Side-chain replacements in a minibinder against a Single Cache domain-containing protein

The site on this Single Cache domain-containing protein is made largely of loops, where exposed backbone and polar side chains lie beside nonpolar ones. A binder must cover the nonpolar surface while leaving the polar groups with partners or access to water.

Target sequence: MNGKALFTNILLLGGLFCSASSAFSQSSPPTSEVAKQTEALVDKAAALIDSKGQEAFSAFRVKGSEWFHGDTYLFVYDLKANVLLNPAFPAREGTNVSGQKDTNGKLLHDVMIQTAETKGSGWVDYMFLRPGQTEPSHKWTYVKAVKINGTPGLVGSGFYSE

Starting binder, 77 residues: MDEENKERIFKKLYEHLKELEELVEEYAKSKGKEREKVEEEIEDVVRFIQSAIYFGRMYGDVSEFEKMLEKILKRLQ

Co-folded model of the target and the binder:
């Protein structure tokens, strides 16, 4: 069985179970330099968070650094979907994003949390506001599970595909 | 949860709109290097307010914040 492919399962025609397969659907961006750089950035950020906890966050806020430039920024959630860090959209910090949908109805934040919990890391795509823009664009995000001073969470970063 | 998010974001909107108003007044009195610094602060606060309005729409009516922002920014002209 090819459980690694994007997979929307409508296995049970007679029941309402057919939509549950969204939790099994994962995709990855096409191989590219920006995708490799994004994974490397998130891996590096995750290691820093695991070693320093929330003291790592101040580095992630520095404009012009490897962590925060152009369309590139890191974000951090706890596993209850509270936003702990978002330097590109700091008004979101302290909000809970559980159950929120993108413009296509995707539960982007909940899928990120599920990915971190079940796989430790992975890619999620969704529609999201681009820094400096007024309309959402398609974004690929790599998330990775972390411990924030011992508390489980995730760190993520992404790139906009156009 | 939506009401808590609304309270949090709307409070931040009011606080930053008040800060912007003060910065615009400071800009009018500033010169040279100080004016450049205040201008950068204004840009940062405006960016915050605009994104907070964008995300705040998910939780409630942001039209009064849009009007406040527009009014304050007109004073820079």
């Amino acid at each position: 069985m090819n459980g690694k492919a994007l997979f929307t399962n409508i296995l049970l025609l007679g029941g309402l179970f057919c939509s549950a397969s969204s939790a099994f659907s994962q995709s990855s961006p096409p191989t590219s330099e920006v995708a490799k750089q994004t994974e490397a950035l998130v891996d590096k950020a995750a290691a820093l968070i695991d070693s320093k906890g929330q003291e790592a966050f101040s580095a992630f806020r520095v404009k012009g650094s490897e962590w925060f430039h152009g369309d590139t920024y890191l974000f951090v959630y706890d596993l209850k979907a509270n936003v702990l860090l978002n330097p590109a959209f700091p008004a979101r910090e302290g909000t809970n994003v559980s159950g929120q949908k993108d413009t296509n109805g995707k539960l982007l934040h909940d899928v990120m949390i599920q990915t971190a919990e079940t796989k430790g890391s992975g890619w999620v795509d969704y529609m999201f506001l681009r820094p400096g823009q007024t309309e959402p664009s398609h974004k690929w995000t790599y998330v990775k599970a972390v411990k924030i001073n011992g508390t489980p969470g995730l760190v993520g970063s992404g790139f906009y595909s156009e | 949860m939506d009401e808590e998010n609304k309270e949090r974001i709307f409070k931040k909107l009011y606080e930053h709109l008040k800060e912007l108003e003060e910065l615009v007044e400071e800009y009018a009195k500033s010169k040279g290097k100080e004016r450049e610094k205040v201008e950068e602060e204004i840009e940062d606060v405006v960016r915050f307010i605009q994104s907070a309005i964008y995300f705040g729409r998910m939780y409630g009516d942001v039209s009064e914040f849009e009007k406040m922002l527009e009014k304050i920014l007109k004073r820079l002209q």

All structures and outcomes here are computed predictions, untested by experiment.

Initially, binder helix 1 runs along target residues E93 to N96. On helix 2, F48 lies against target P90 and A91, S51 against target F89, Y54 against target L129, and F55 among target F89, R92, F128 and L129. Binder D44 forms a salt bridge with target K63.

Mutant 1. Due to Y54W in helix 2, the predicted interaction is severely undermined. The tyrosine rests on target L129. Tryptophan keeps that contact, reaches target T134 and P136, and hydrogen-bonds to the T134 backbone. These added contacts do not explain the loss, although the larger ring may be difficult to accommodate.

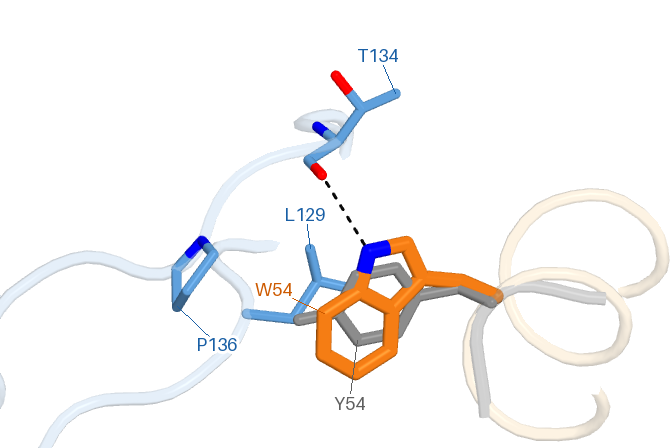
Y54W with target L129, T134 and P136, showing the old side chain in gray, the new one in orange and target residues in blue. Dashes in these pictures mark polar contacts in a single prediction; the text follows the consensus of the predictions, so the two can differ.

Mutant 2. The complex formed with the binder bearing F48Y is likely looser than with the best design so far. Phenylalanine on helix 2 covers target P90 and A91, whereas tyrosine retains only P90. The added hydroxyl may be poorly suited to this nonpolar patch.

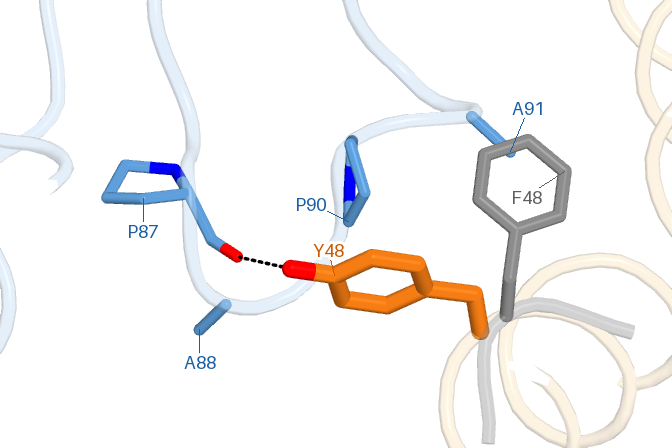
F48Y with target P87, A88, P90 and A91.

Mutant 3. The K12T, F48V, Y54F mutant is predicted to bind far less tightly than the best design so far. In helix 1, position 12 trades a hydrogen bond to the target E93 backbone for contact with target A91. Binder V48 keeps only target P90, F54 touches target P136 as well as L129, and the binder shifts on the site. No single replacement can be blamed.

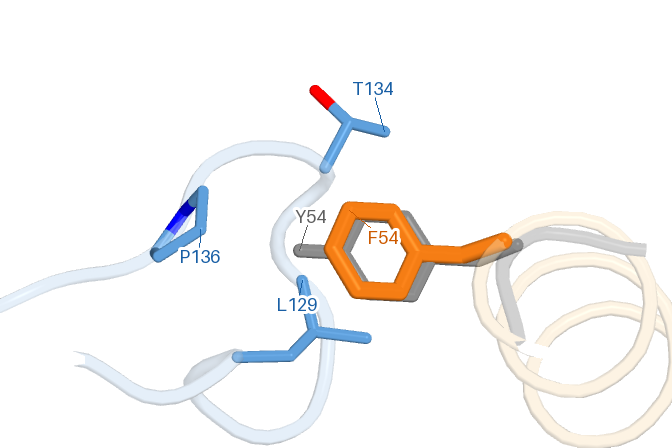
Y54F with target L129, T134 and P136.

Mutant 4. For this binder, R8E, K12Q and A52P together are expected to hinder binding greatly. Binder R8 and K12 originally hydrogen-bond to the backbone of target G94 and E93, respectively, and A52 grazes target A91. The mutant cannot be placed reliably. Proline may distort helix 2, but its effect is inseparable from the charge changes on helix 1.

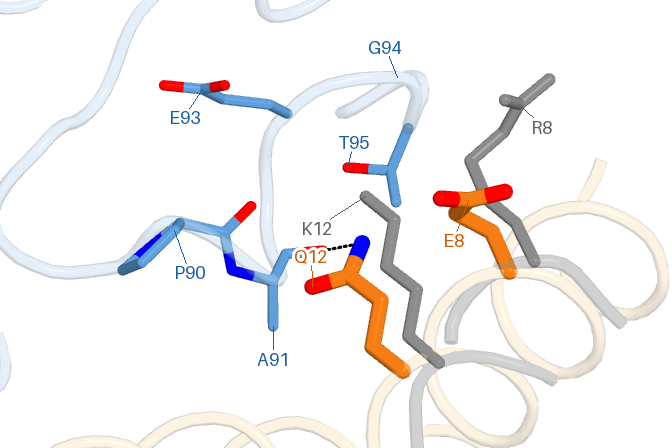
R8E and K12Q with target P90, A91, E93, G94 and T95.

Mutant 5. Due to N5E, F48D and K67M, the modelled interaction is strongly undermined. Position 5 in helix 1 keeps its contacts with target T95 and N96, and position 67 in helix 3 stays uninvolved. Binder D48 retains target P90 but loses A91. Elsewhere, binder R47 and Y54 gain target G132 and P136, respectively, while R8 stops packing against target G94. A carboxylate on the nonpolar patch is a plausible cause, though it is not tested alone.

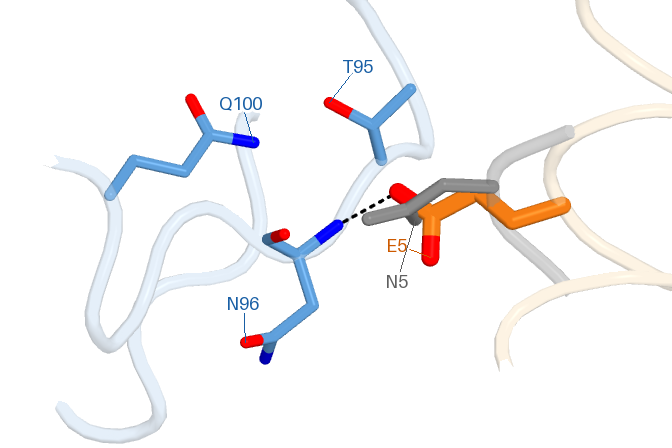
N5E with target T95, N96 and Q100.

Mutant 6. The complex formed with the binder bearing K12E, R47N and F55A is likely much looser than with the best design so far. R47N removes a positive charge near target K63, K12E reverses the charge of a hydrogen-bond donor to target E93, and F55A deletes the ring lying among target F89, R92, F128 and L129. No dependable arrangement emerges, and the ring's loss may contribute.

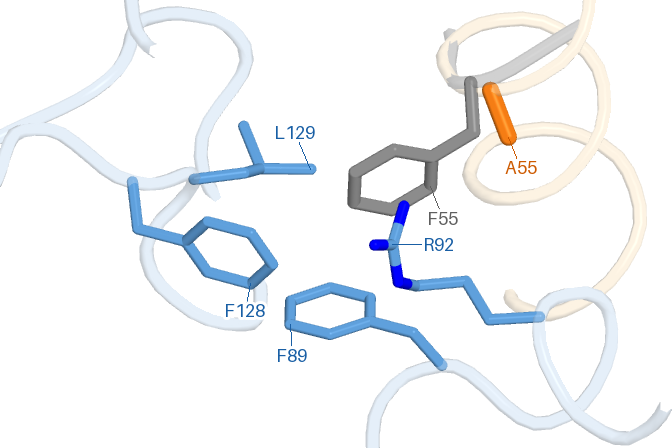
F55A superimposed on the earlier design's pose, with target F89, R92, F128 and L129.

Mutant 7. The F48L mutant is predicted to bind more tightly than the best design so far. Leucine keeps target P90 and gives up A91, against which binder K12 now settles. Tyrosine also loses A91, so that loss alone cannot account for the gain. Leucine may fit better by staying nonpolar while leaving room for K12. F48L is carried forward.

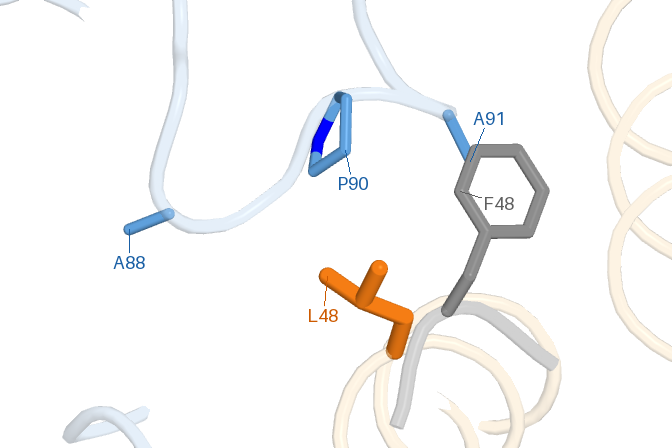
F48L with target A88, P90 and A91.

Mutant 8. For this binder, A28E is predicted to be roughly binding-neutral. Neither side chain makes lasting contact with the target from this helix 1 position, so the new charge probably stays in water. Alanine is retained.

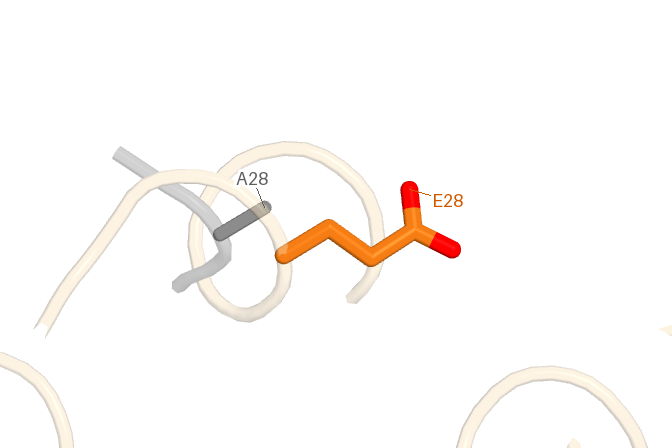
A28E, with no target residue near enough to be drawn.

Mutant 9. Due to R8M, D44N and F55R, the computed interaction is severely undermined. The replacements remove the arginine that hydrogen-bonds to target G94 and the charge that pairs with target K63. They also put a cation in place of the ring beside target R92. Any of these could be costly, and the mutant's position is too uncertain to assign new contacts.

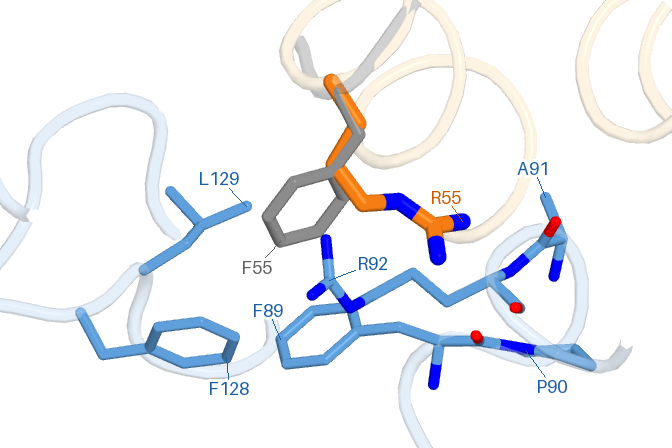
F55R superimposed on the earlier design's pose, with target F89, P90, A91, R92, F128 and L129.

Mutant 10. The complex formed with the binder bearing Y54Q is likely far looser than with the best design so far. In that design, tyrosine lies against target L129 and P136. Glutamine only brushes target L129 and T134, although binder M58 gains contact with target Q100. Since tryptophan also fares badly, the position seems to prefer a ring of about tyrosine's size.

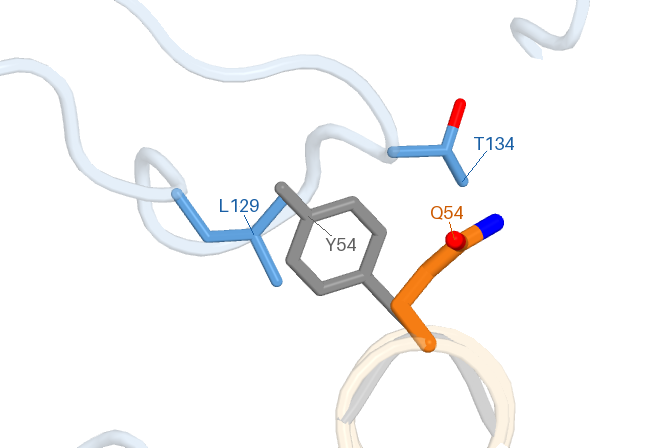
Y54Q with target L129 and T134, the earlier binder superimposed on the new pose.

Mutant 11. The M1S, N5Q, M58N mutant is expected to bind much less tightly than the best design so far. Serine at the N terminus loses methionine's contact with target N96. However, binder Q5 packs against target T95 and N96 and keeps the backbone hydrogen bond, while on helix 2, N58 meets target Q100 and Q50 gains target T134. The contacts do not readily explain so large a loss.

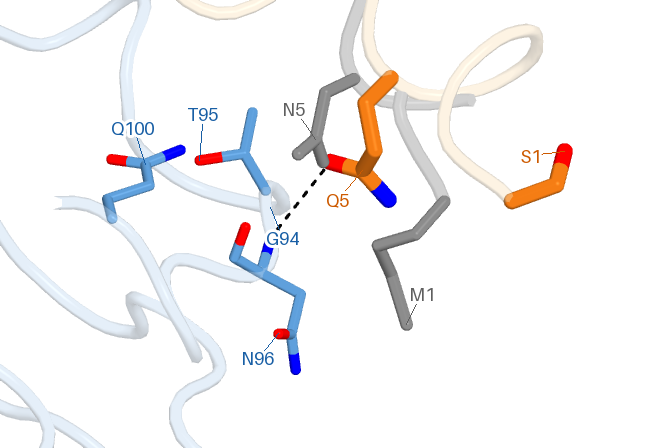
N5Q and M1S with target G94, T95, N96 and Q100.

Mutant 12. For this binder, A52L is predicted to hinder binding severely. Alanine on helix 2 only grazes target A91, yet with leucine the binder has no reliable placement. A light contact may thus mark a spot with little room for a larger side chain.

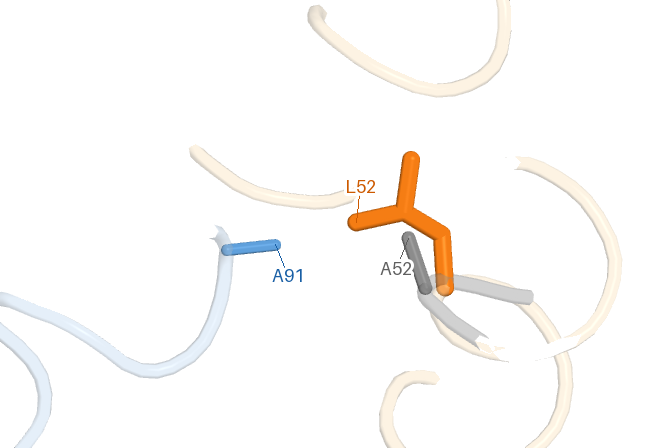
A52L with target A91.

Mutant 13. Due to F55I, the predicted interaction is greatly undermined. Phenylalanine spans target F89, R92, F128 and L129, whereas the isoleucine mutant adopts no well-defined binding mode. Isoleucine is also hydrophobic, but its β-branched shape probably cannot replace a flat ring among aromatic and arginine neighbours.

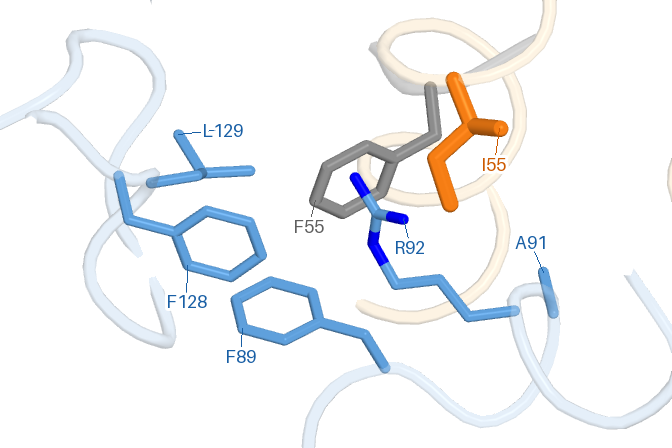
F55I with target F89, A91, R92, F128 and L129.

Mutant 14. The complex formed with the binder bearing F55L is likely much looser than with the best design so far. Again, no trustworthy contacts with the cluster around target F89 can be assigned. Leucine suits helices and has no β-branch, so the shared defect at position 55 appears to be the missing aromatic ring.

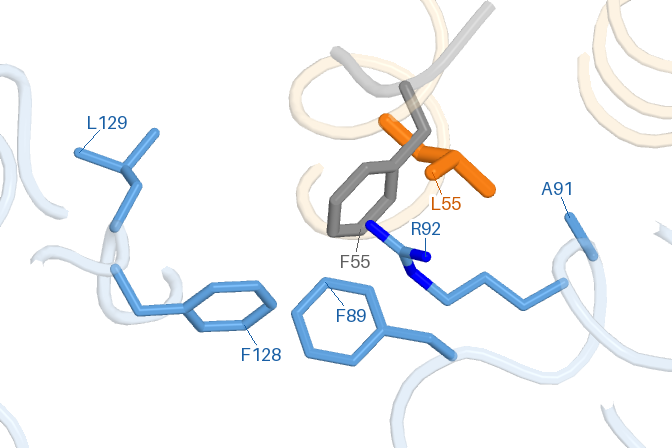
F55L with target F89, A91, R92, F128 and L129.

Mutant 15. The Y59L mutant is predicted to bind about as tightly as the best design so far. Tyrosine on helix 2 hydrogen-bonds to target Q100, whereas leucine makes no persistent contact. That bond seems to add little, perhaps because water can substitute for it. Tyrosine is retained.

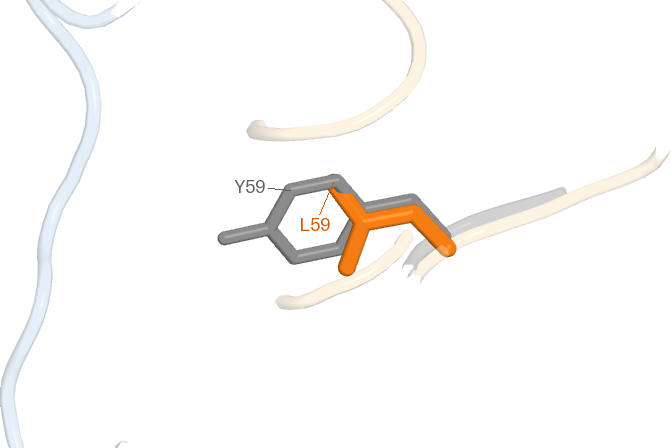
Y59L, the earlier binder superimposed on the new pose, with no target residue near enough to be drawn.

Mutant 16. For this binder, H16F is expected to help binding. Histidine on helix 1 has no stable partner on the target, while phenylalanine lightly touches target P90 and A91. It may extend the nonpolar cover over this patch, although such faint contact is only a partial explanation. H16F is carried forward with F48L.

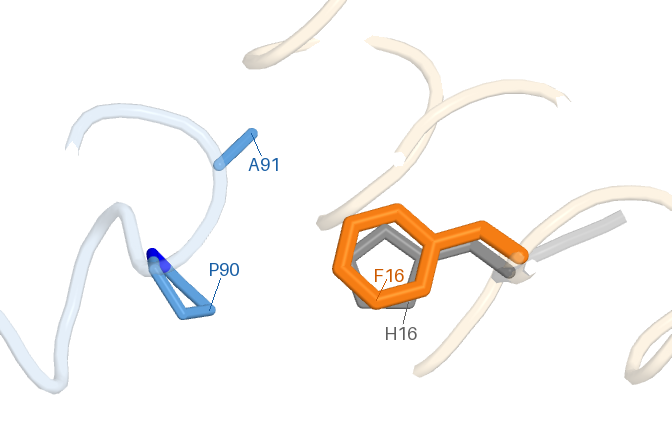
H16F with target P90 and A91.

Mutant 17. Due to K6R, R8T and R47E, the modelled interaction is reinforced. On helix 1, position 6 remains out of contact, and T8 lies against target G94 and T95 as the arginine does. On helix 2, E47 keeps the contact with target G132 and adds a hydrogen bond to its backbone. A negative charge may also suit nearby target K63, but no replacement is tested separately. All three are carried forward.

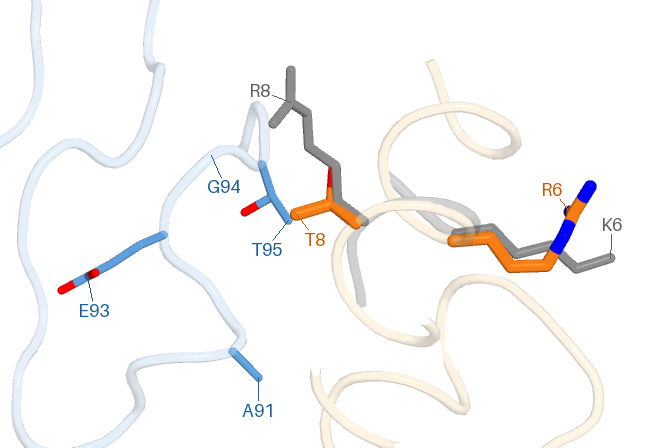
R8T and K6R with target A91, E93, G94 and T95.

Mutant 18. The complex formed with the binder bearing S51W is likely far looser than with the best design so far. Serine on helix 2 touches target F89, and tryptophan additionally reaches target A88, L129 and P131. Meanwhile, binder E47 loses both its packing and its hydrogen bond with target G132, suggesting that the bulky ring disrupts the fit of that loop.

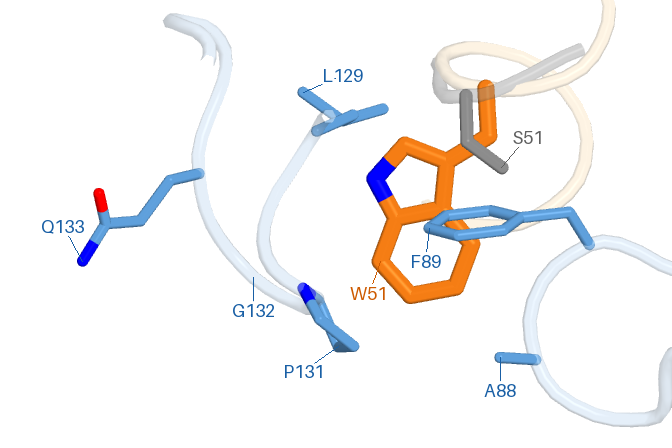
S51W with target A88, F89, L129, P131, G132 and Q133.

Mutant 19. The S51T mutant is predicted to bind less tightly than the best design so far. Threonine keeps target F89 and adds L129, while binder K12 gains a hydrogen bond to the target P90 backbone. These gains do not explain the result, but together with S51W it suggests that extra bulk is unwelcome here. Serine is retained.

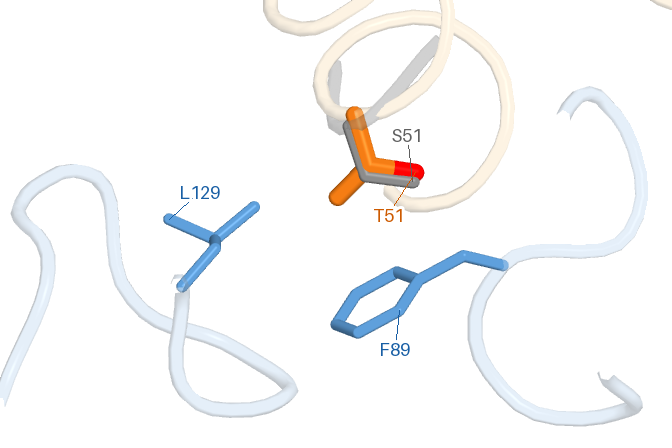
S51T with target F89 and L129.

The best design overall carries K6R, R8T, H16F, R47E and F48L. It is predicted to bind far better than the starting binder, and its interface is modelled with confidence.

Final sequence: MDEENRETIFKKLYEFLKELEELVEEYAKSKGKEREKVEEEIEDVVELIQSAIYFGRMYGDVSEFEKMLEKILKRLQ

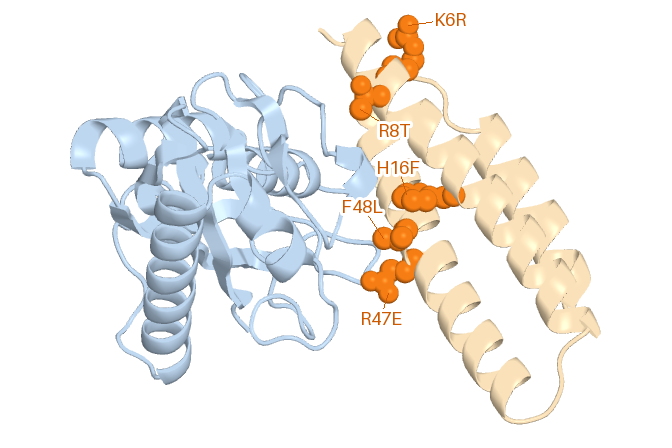
The final complex, with the target in pale blue, the binder in pale orange and side chains that differ from the start as orange spheres.

The predictions favor an interface centred on binder helix 2, with phenylalanine at 55 among target F89, R92, F128 and L129, tyrosine at 54 against target L129, and leucine at 48 on target P90. Between these, small residues are preferred: serine at 51 and alanine at 52. The favored design also pairs binder D44 with target K63 and binder E47 with the target G132 backbone, although neither contribution is isolated. On helix 1, it places N5, T8 and I9 along target G94 to N96, K12 against target A91, and phenylalanine at 16 beside target P90 and A91. Binder positions 28 and 59 tolerate the replacements tried.

The predictions disfavor an aliphatic side chain at binder position 55, tryptophan or glutamine at 54, tyrosine and possibly other polar residues at 48, and added bulk at 51 or 52. At this site, they favor side chains of matching size and shape over those that simply touch more of the target.